Nanobody substitutions against a glucose-specific IIA component

The target is the glucose-specific IIA component of the Breznakia phosphotransferase system, which couples sugar uptake to phosphorylation.

Target sequence: MLFKRSQKNEIYAPVDGIYVKQELINDPTYATTIMGVGCGVRPANNIVKSPVDGEIMMVFPTGHAVGLKRKDGVEILIHIGIDTVNLQGKGFTTLVKQGDKVNVGAELVRFDQEIIKQNDLDPTVIVIFTNTNGHEITLHNESESITTRDVIADVK

The binder is a 126-residue nanobody, starting from this sequence: QVQLVESGGGLVQAGGSLRLSCAASGRSISGDSVGWFRQAPGKEREIVGAIYGSGGSTYYADSVRGRVTISRDYAQNTVYLQMNSLKPEDTAVYYCAAVRLIIDYDTYYFQPKIYWGQGTQVTVSS

This is the structural model for those sequences.
Amino acid sequence: MLFKRSQKNEIYAPVDGIYVKQELINDPTYATTIMGVGCGVRPANNIVKSPVDGEIMMVFPTGHAVGLKRKDGVEILIHIGIDTVNLQGKGFTTLVKQGDKVNVGAELVRFDQEIIKQNDLDPTVIVIFTNTNGHEITLHNESESITTRDVIADVK
Amino acid sequence: QVQLVESGGGLVQAGGSLRLSCAASGRSISGDSVGWFRQAPGKEREIVGAIYGSGGSTYYADSVRGRVTISRDYAQNTVYLQMNSLKPEDTAVYYCAAVRLIIDYDTYYFQPKIYWGQGTQVTVSS
């Protein structure tokens, strides 16, 4: 690999807020690692940004979840809140579509966490590595307070 | 919907091996993440490991470090848990579970749900 540039291996936080360890996510579907390793962020603002350079593989019609794929084949699900599919799109505005190429920090979804809370739902933004494609994912959790400029994981 | 049936449990001496099977019916689970969990008497259910999607990446809990392997047989719609070097502490009811990760726009009314098997008893004697 003498003359090949290294692939960028940092995964950024998808939203500003408070880091949530995976086991503390209040939904066993995401907390138990059965869907993949991951973490959460209790959001401090209302815009989800891309944690990676990659392609939008899926945007749920309700806007509450987005799937991304990196060039190296690593796949990431971002799920905004818990049980928020039940809002049927209320409070979500998607800013991207399937097939879009995005860089780290690209705005993906604008959401209204007050609507989420008013419906007695948890607004935690969940990040799951749904396909590691043979790569090792190392989670970082050194800071409780994070921004979208902070690294939350490395792909090796 | 999917039905999961575990088999292969039983009594085994410490140091021995067992292979558990999780056979699925009702639909293919080739695209699902499938996990193995266990619950010992008086303890909470804990993950043993998982095999993810059609890509085949695996995860294993530290408590079974180096002693278990999860594999998938696509033709038989079955996921296996190979357990080696068994210890009395591995005695538990073992459950498999499946969750469908991502489905198309027509299924946005279906949230990811964990579907559980009924469990199979593994007893490791000294």

The target site includes a helix and loop spanning Pro28 to Gly36, a strand and loop from Met58 to His64, and nearby Leu77, His79, Val85 and Asn86. Numbering is sequential along each chain, with no antibody scheme applied. All structures and binding outcomes here are computed, not measured. Each design is made from and compared with the parent sequence, meaning the best one so far.

How would you describe the impact of S33T/Y108D on binding?

Result: Strongly negative, by prediction. In the parent, binder Ser33 in CDR1 grazes target Ile34, while Tyr108 in CDR3 rests against target Pro61 and Thr62. The variant cannot be placed reliably. An added methyl at 33 or a charge replacing the ring at 108 may be responsible, but neither is isolated.

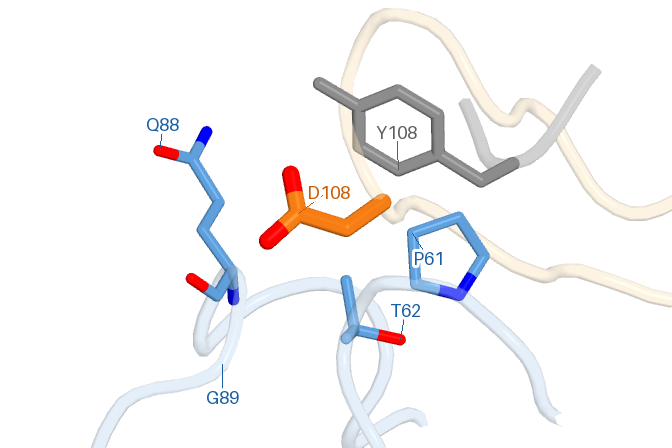
Y108D overlaid on the parent pose, with the old side chain gray, the new one orange, and target Pro61, Thr62, Gln88 and Gly89 blue. These views use one predicted model apiece and draw its polar contacts as dashes; the text counts only contacts that most of the models share.

Would you keep the I114N variant or drop it?

Result: Drop it; predicted binding suffers greatly. Binder Ile114 in CDR3 lies against target Pro28 and Thr29, and with asparagine no dependable complex emerges. A polar amide is probably a poor replacement for a hydrocarbon side chain beside the proline ring.

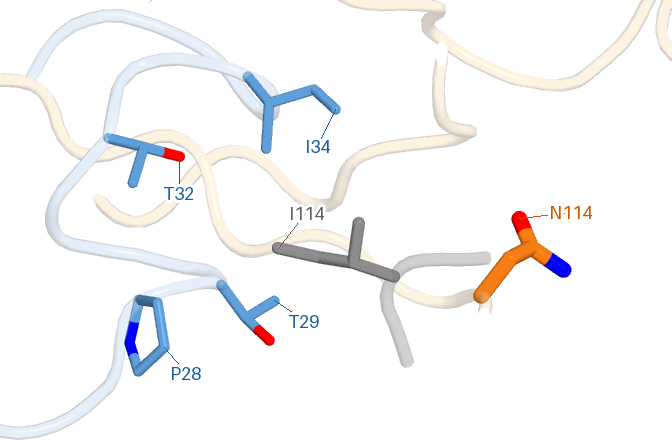
I114N overlaid on the parent pose, with target Pro28, Thr29, Thr32 and Ile34.

Should the I102V variant bind the target worse than the parent sequence?

Result: No, it is expected to bind about the same. Neither isoleucine nor valine at this CDR3 position makes a consistent target contact, which may explain why losing one carbon matters little. The parent keeps Ile102.

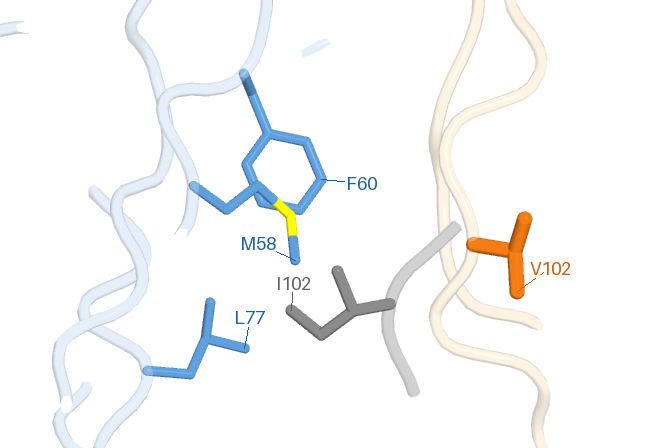
I102V with target Met58, Phe60 and Leu77.

Should A50Y be considered a gain-of-binding variant?

Result: No, a large loss is predicted. Binder Ala50 in CDR2 only brushes target Ile34, and the tyrosine variant has no clear bound arrangement. Light contact need not mean spare room, and the bulky ring may crowd this target loop.

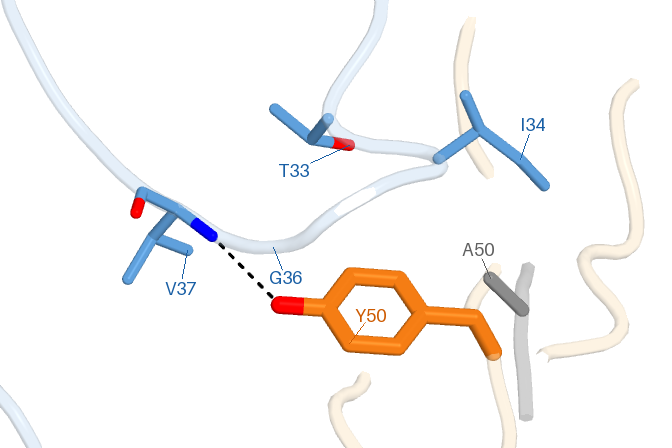
A50Y with target Thr33, Ile34, Gly36 and Val37.

Does V99L render the binder less effective at binding the target?

Result: Yes, far less effective as modelled. Binder Val99 in CDR3 sits against the hydrophobic target pair Ile34 and Met35. The variant's placement is uncertain. Leucine is also nonpolar, so its extra length or different branching is the likelier problem.

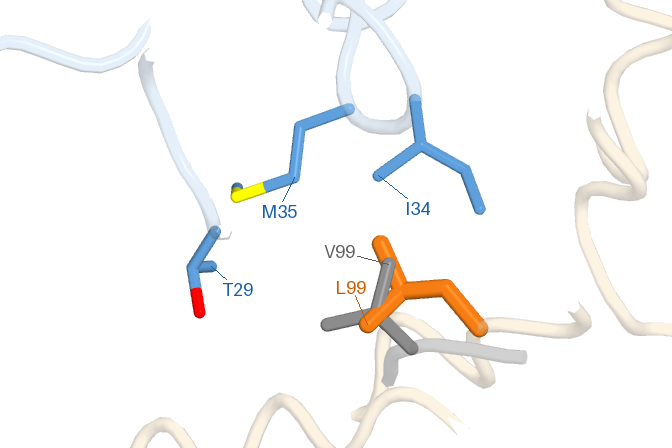
V99L with target Thr29, Ile34 and Met35.

Compared with the parent sequence, has V99F/I114V improved binding?

Result: No, predicted binding has declined sharply. This design enlarges the side chain facing target Ile34 and Met35 and shortens the one facing Pro28 and Thr29. It yields no trustworthy pose, perhaps through crowding at one spot, lost packing at the other, or both.

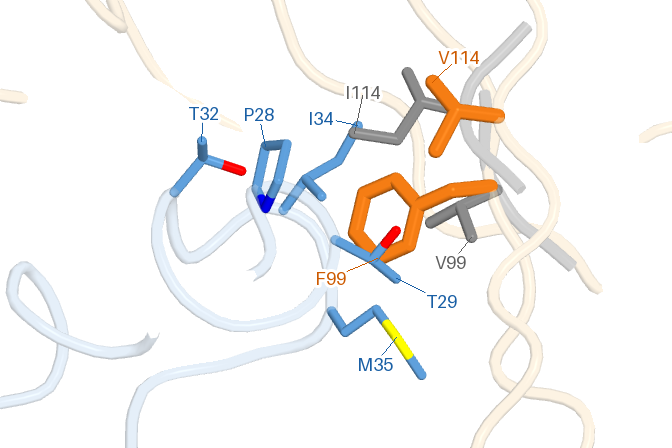
V99F/I114V overlaid on the parent pose, with target Pro28, Thr29, Thr32, Ile34 and Met35.

How would you describe the impact of V99D/I102Q on binding?

Result: Very negative, according to the prediction. No reliable complex is found. Aspartate would bring a charge against nonpolar target Ile34 and Met35, whereas binder Ile102 has no regular target partner. That makes V99D the stronger suspect, although I102Q could contribute.

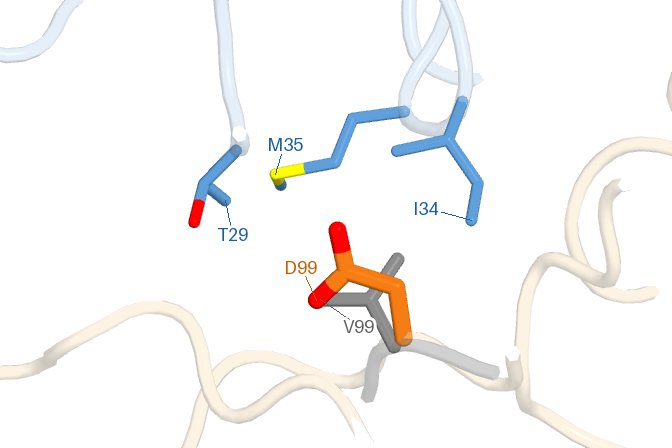
V99D overlaid on the parent pose, with target Thr29, Ile34 and Met35.

Would you keep the I103V/I114A variant or drop it?

Result: Drop it; computed binding suffers badly. In the parent's CDR3, Ile103 just reaches target Met58 and Ile114 covers target Pro28 and Thr29. Trimming both leaves the binding mode unresolved. Alanine may be too short to reach the helix, but the two effects cannot be separated.

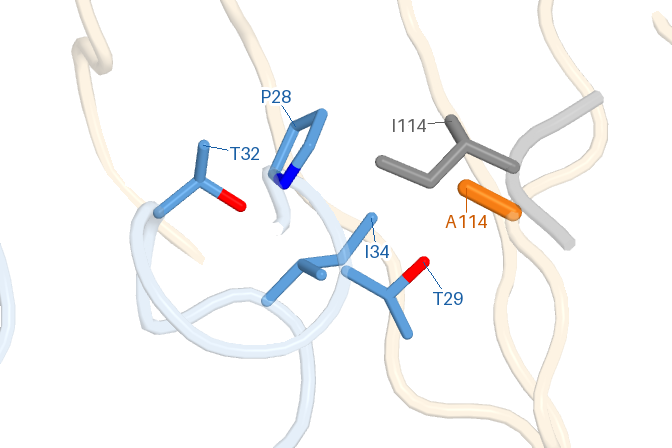
I114A with target Pro28, Thr29, Thr32 and Ile34.

Should the L101M/P112V variant bind worse than the parent sequence?

Result: Yes, it is predicted to bind far worse. Binder Leu101 and Pro112 both meet target Met35, and Pro112 also meets Thr29. The variant has no convincing placement. Losing proline's backbone restraint could loosen CDR3, and the more flexible methionine could pack less well, so either substitution may be at fault.

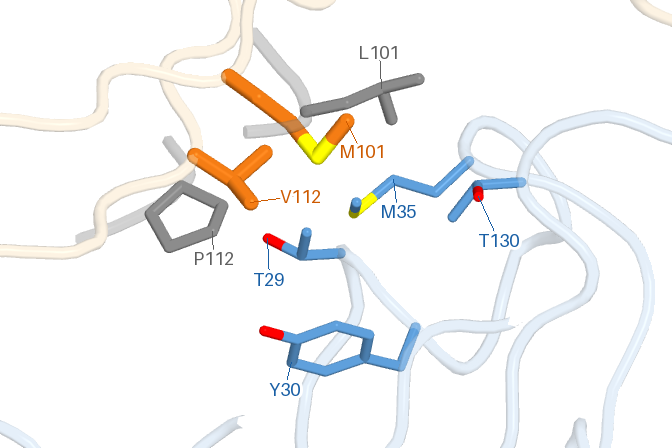
L101M/P112V with target Thr29, Tyr30, Met35 and Thr130.

Should S57D be considered a gain-of-binding variant?

Result: No, the predicted effect is neutral. Binder Ser57 in CDR2 skims the target from Asn131 to Gly134, and aspartate forms hydrogen bonds to Thr132 and the Gly134 backbone. Binder Ser54 gains contact with target Asn131, while binder Ile114 loses target Pro28. The new bonds may only repay the cost of stripping water from the carboxylate. The parent retains Ser57.

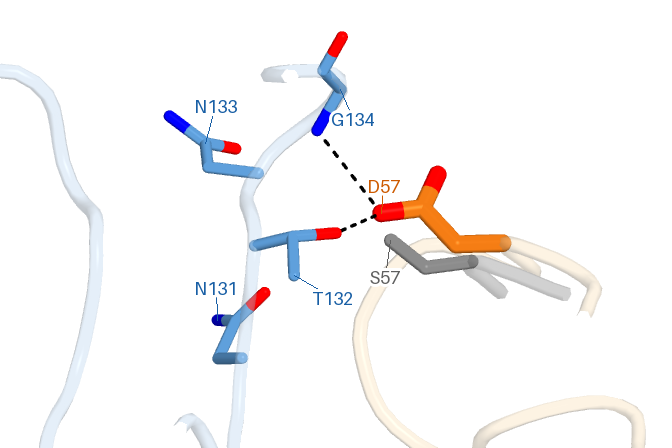
S57D with target Asn131, Thr132, Asn133 and Gly134.

Does Y59V/Y108G render the binder less effective?

Result: No; it is modelled as about equally effective. Binder Tyr59 in CDR2 lies on target Thr33 and Val37, whereas valine hardly reaches Thr33. Glycine at 108 trades packing against target Pro61 and Thr62 for faint contact with Phe60 and Pro61. Binder Ile47 and Leu101 gain target Ile34 and Thr130 respectively, and binder Ile114 loses target Pro28. Both rings appear dispensable, perhaps because other contacts compensate. Neither substitution is adopted from this design.

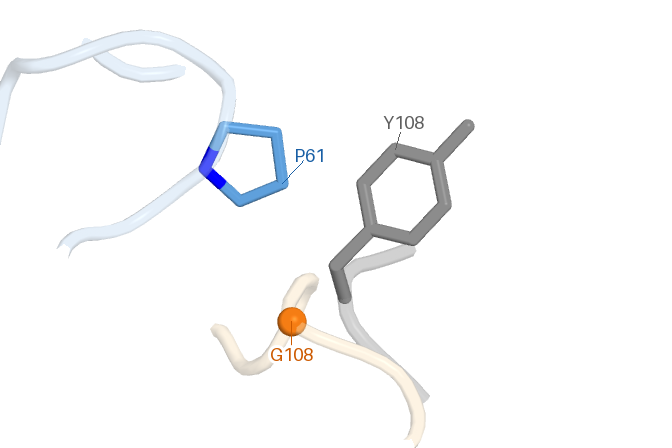
Y108G with target Pro61, the parent binder overlaid on the variant's pose.

Compared with the parent sequence, has V99Y improved binding?

Result: No, computed binding has fallen steeply. With tyrosine in place of the compact valine facing target Ile34 and Met35, the complex is poorly defined. As with leucine and phenylalanine, limited room is a plausible reason.

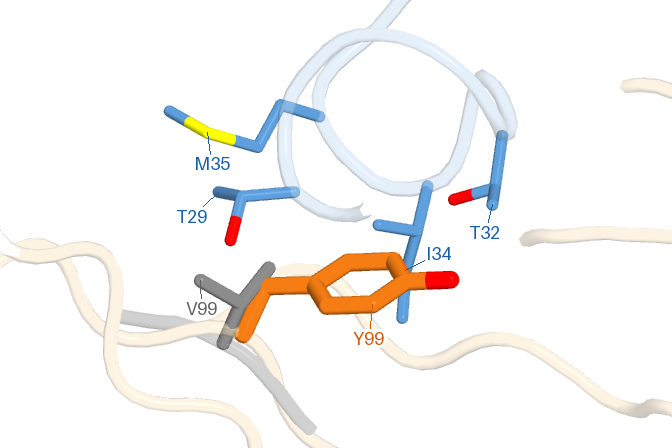
V99Y overlaid on the parent pose, with target Thr29, Thr32, Ile34 and Met35.

How would you describe the impact of V99L/Y108R on binding?

Result: Negative, by prediction, so the starting sequence remains the parent. Binder Leu99 still meets target Ile34 and Met35. Binder Arg108 keeps target Pro61 but not Thr62, and binder Ile114 loses target Pro28. Leucine can therefore be accommodated, though perhaps less comfortably than valine. The contacts do not explain why this pair suffers less than V99L alone.

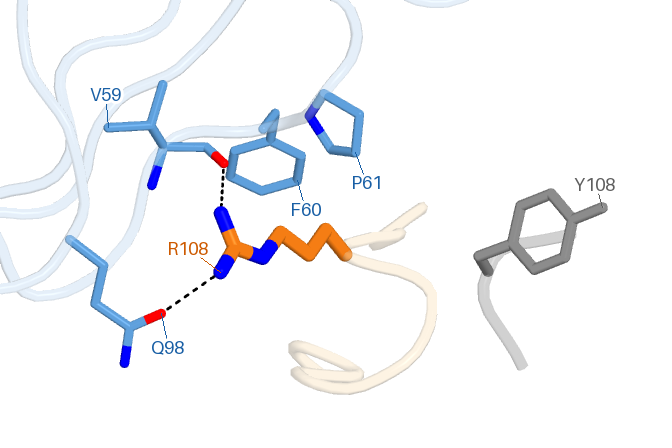
Y108R with target Val59, Phe60, Pro61 and Gln98, the parent binder overlaid on the variant's pose.

Would you keep the Q111E variant or drop it?

Result: Keep it; predicted binding improves greatly, and this design becomes the parent sequence. Binder Gln111 in CDR3 leans on target Val85. Glutamate retains that contact, lies against target His79 and hydrogen-bonds to both His64 and His79. It is nearly the same size as glutamine, but both its terminal oxygens accept hydrogen bonds, which probably suits the paired histidines. Its charge would help further if either is protonated.

Nearby, binder Leu101 moves from target Met35 to Met58 and Phe60. Binder Tyr108 gains a hydrogen bond to the backbone of target Pro61, and binder Ile114 loses target Pro28.

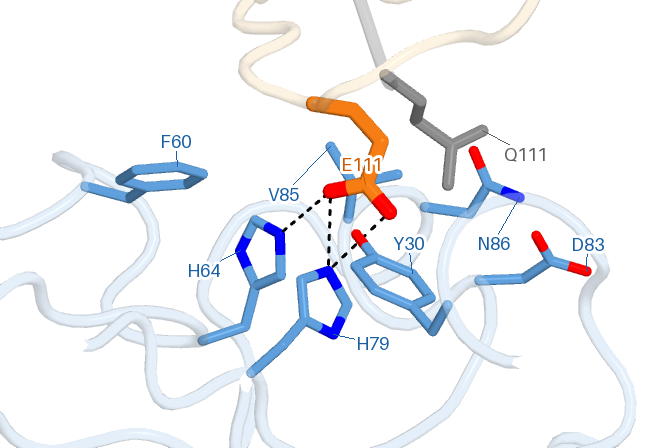
Q111E with target Tyr30, Phe60, His64, His79, Asp83, Val85 and Asn86.

Should the Y108G/I114L variant bind worse than the parent sequence, which now carries Q111E?

Result: No, it is expected to bind better, and both substitutions are carried forward. Binder Ile114 contacts target Ile34 in this parent, while leucine also reaches Pro28 and Thr29. Binder Gly108 gives up tyrosine's hydrogen bond and its packing against target Pro61, Thr62 and Gln88, leaving only glancing contact. Binder Pro112 gains target Tyr30, and binder Phe110 gains target Met58 but loses Thr62 and a hydrogen bond from its own backbone to His64. Leucine's broader packing may drive the gain, or glycine may let CDR3 settle differently; neither is tested alone.

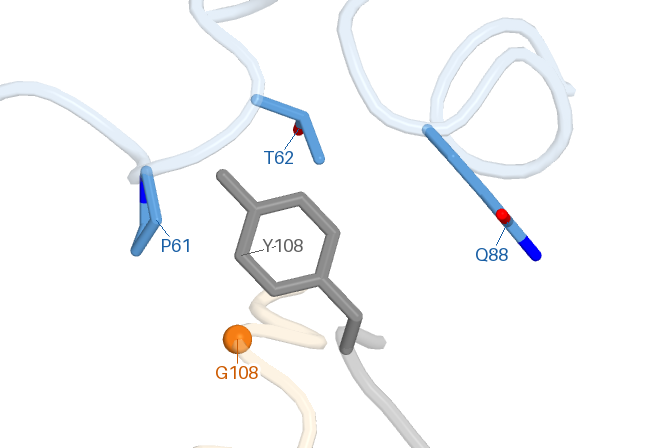
Y108G with target Pro61, Thr62 and Gln88.

The best design overall is Y108G/Q111E/I114L. Its interface is modelled with confidence, and it is predicted to bind far better than the starting nanobody.

Final sequence: QVQLVESGGGLVQAGGSLRLSCAASGRSISGDSVGWFRQAPGKEREIVGAIYGSGGSTYYADSVRGRVTISRDYAQNTVYLQMNSLKPEDTAVYYCAAVRLIIDYDTGYFEPKLYWGQGTQVTVSS

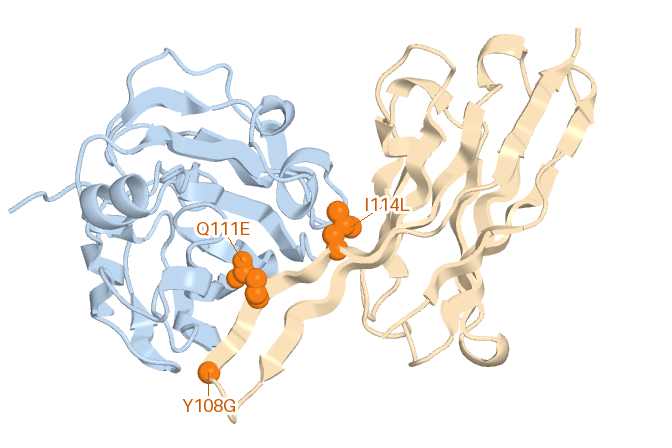
The final complex, with the target pale blue, the binder pale orange and Y108G/Q111E/I114L shown as orange spheres.

The predictions favor a largely nonpolar interface with a well-placed acid: glutamate at binder position 111, facing target His64 and His79. They also favor compact valine at 99 against target Ile34 and Met35, and a sizeable aliphatic side chain, leucine or isoleucine, at 114 near target Pro28, Thr29 and Ile34.

Other contacts support the final model, although their individual importance is untested. Binder framework residues Phe37 and Ile47 join Tyr52 and Tyr59 around the target's Thr32 to Gly36 stretch, with Tyr52 hydrogen-bonding to the Thr33 backbone. Binder Leu101 and Phe110 cover target Met58 and Phe60, binder Tyr109 meets target Val85, and binder Pro112 rests on target Tyr30 and Met35.

The computed outcomes suggest that position 108 needs no ring and that extra hydrogen bonds at 57 add little. They argue against larger residues at 99, tyrosine at 50 and asparagine at 114. Charge at 99 or 108, shorter side chains at 114 and replacement of Pro112 also deserve caution, though the evidence against them comes only from paired substitutions.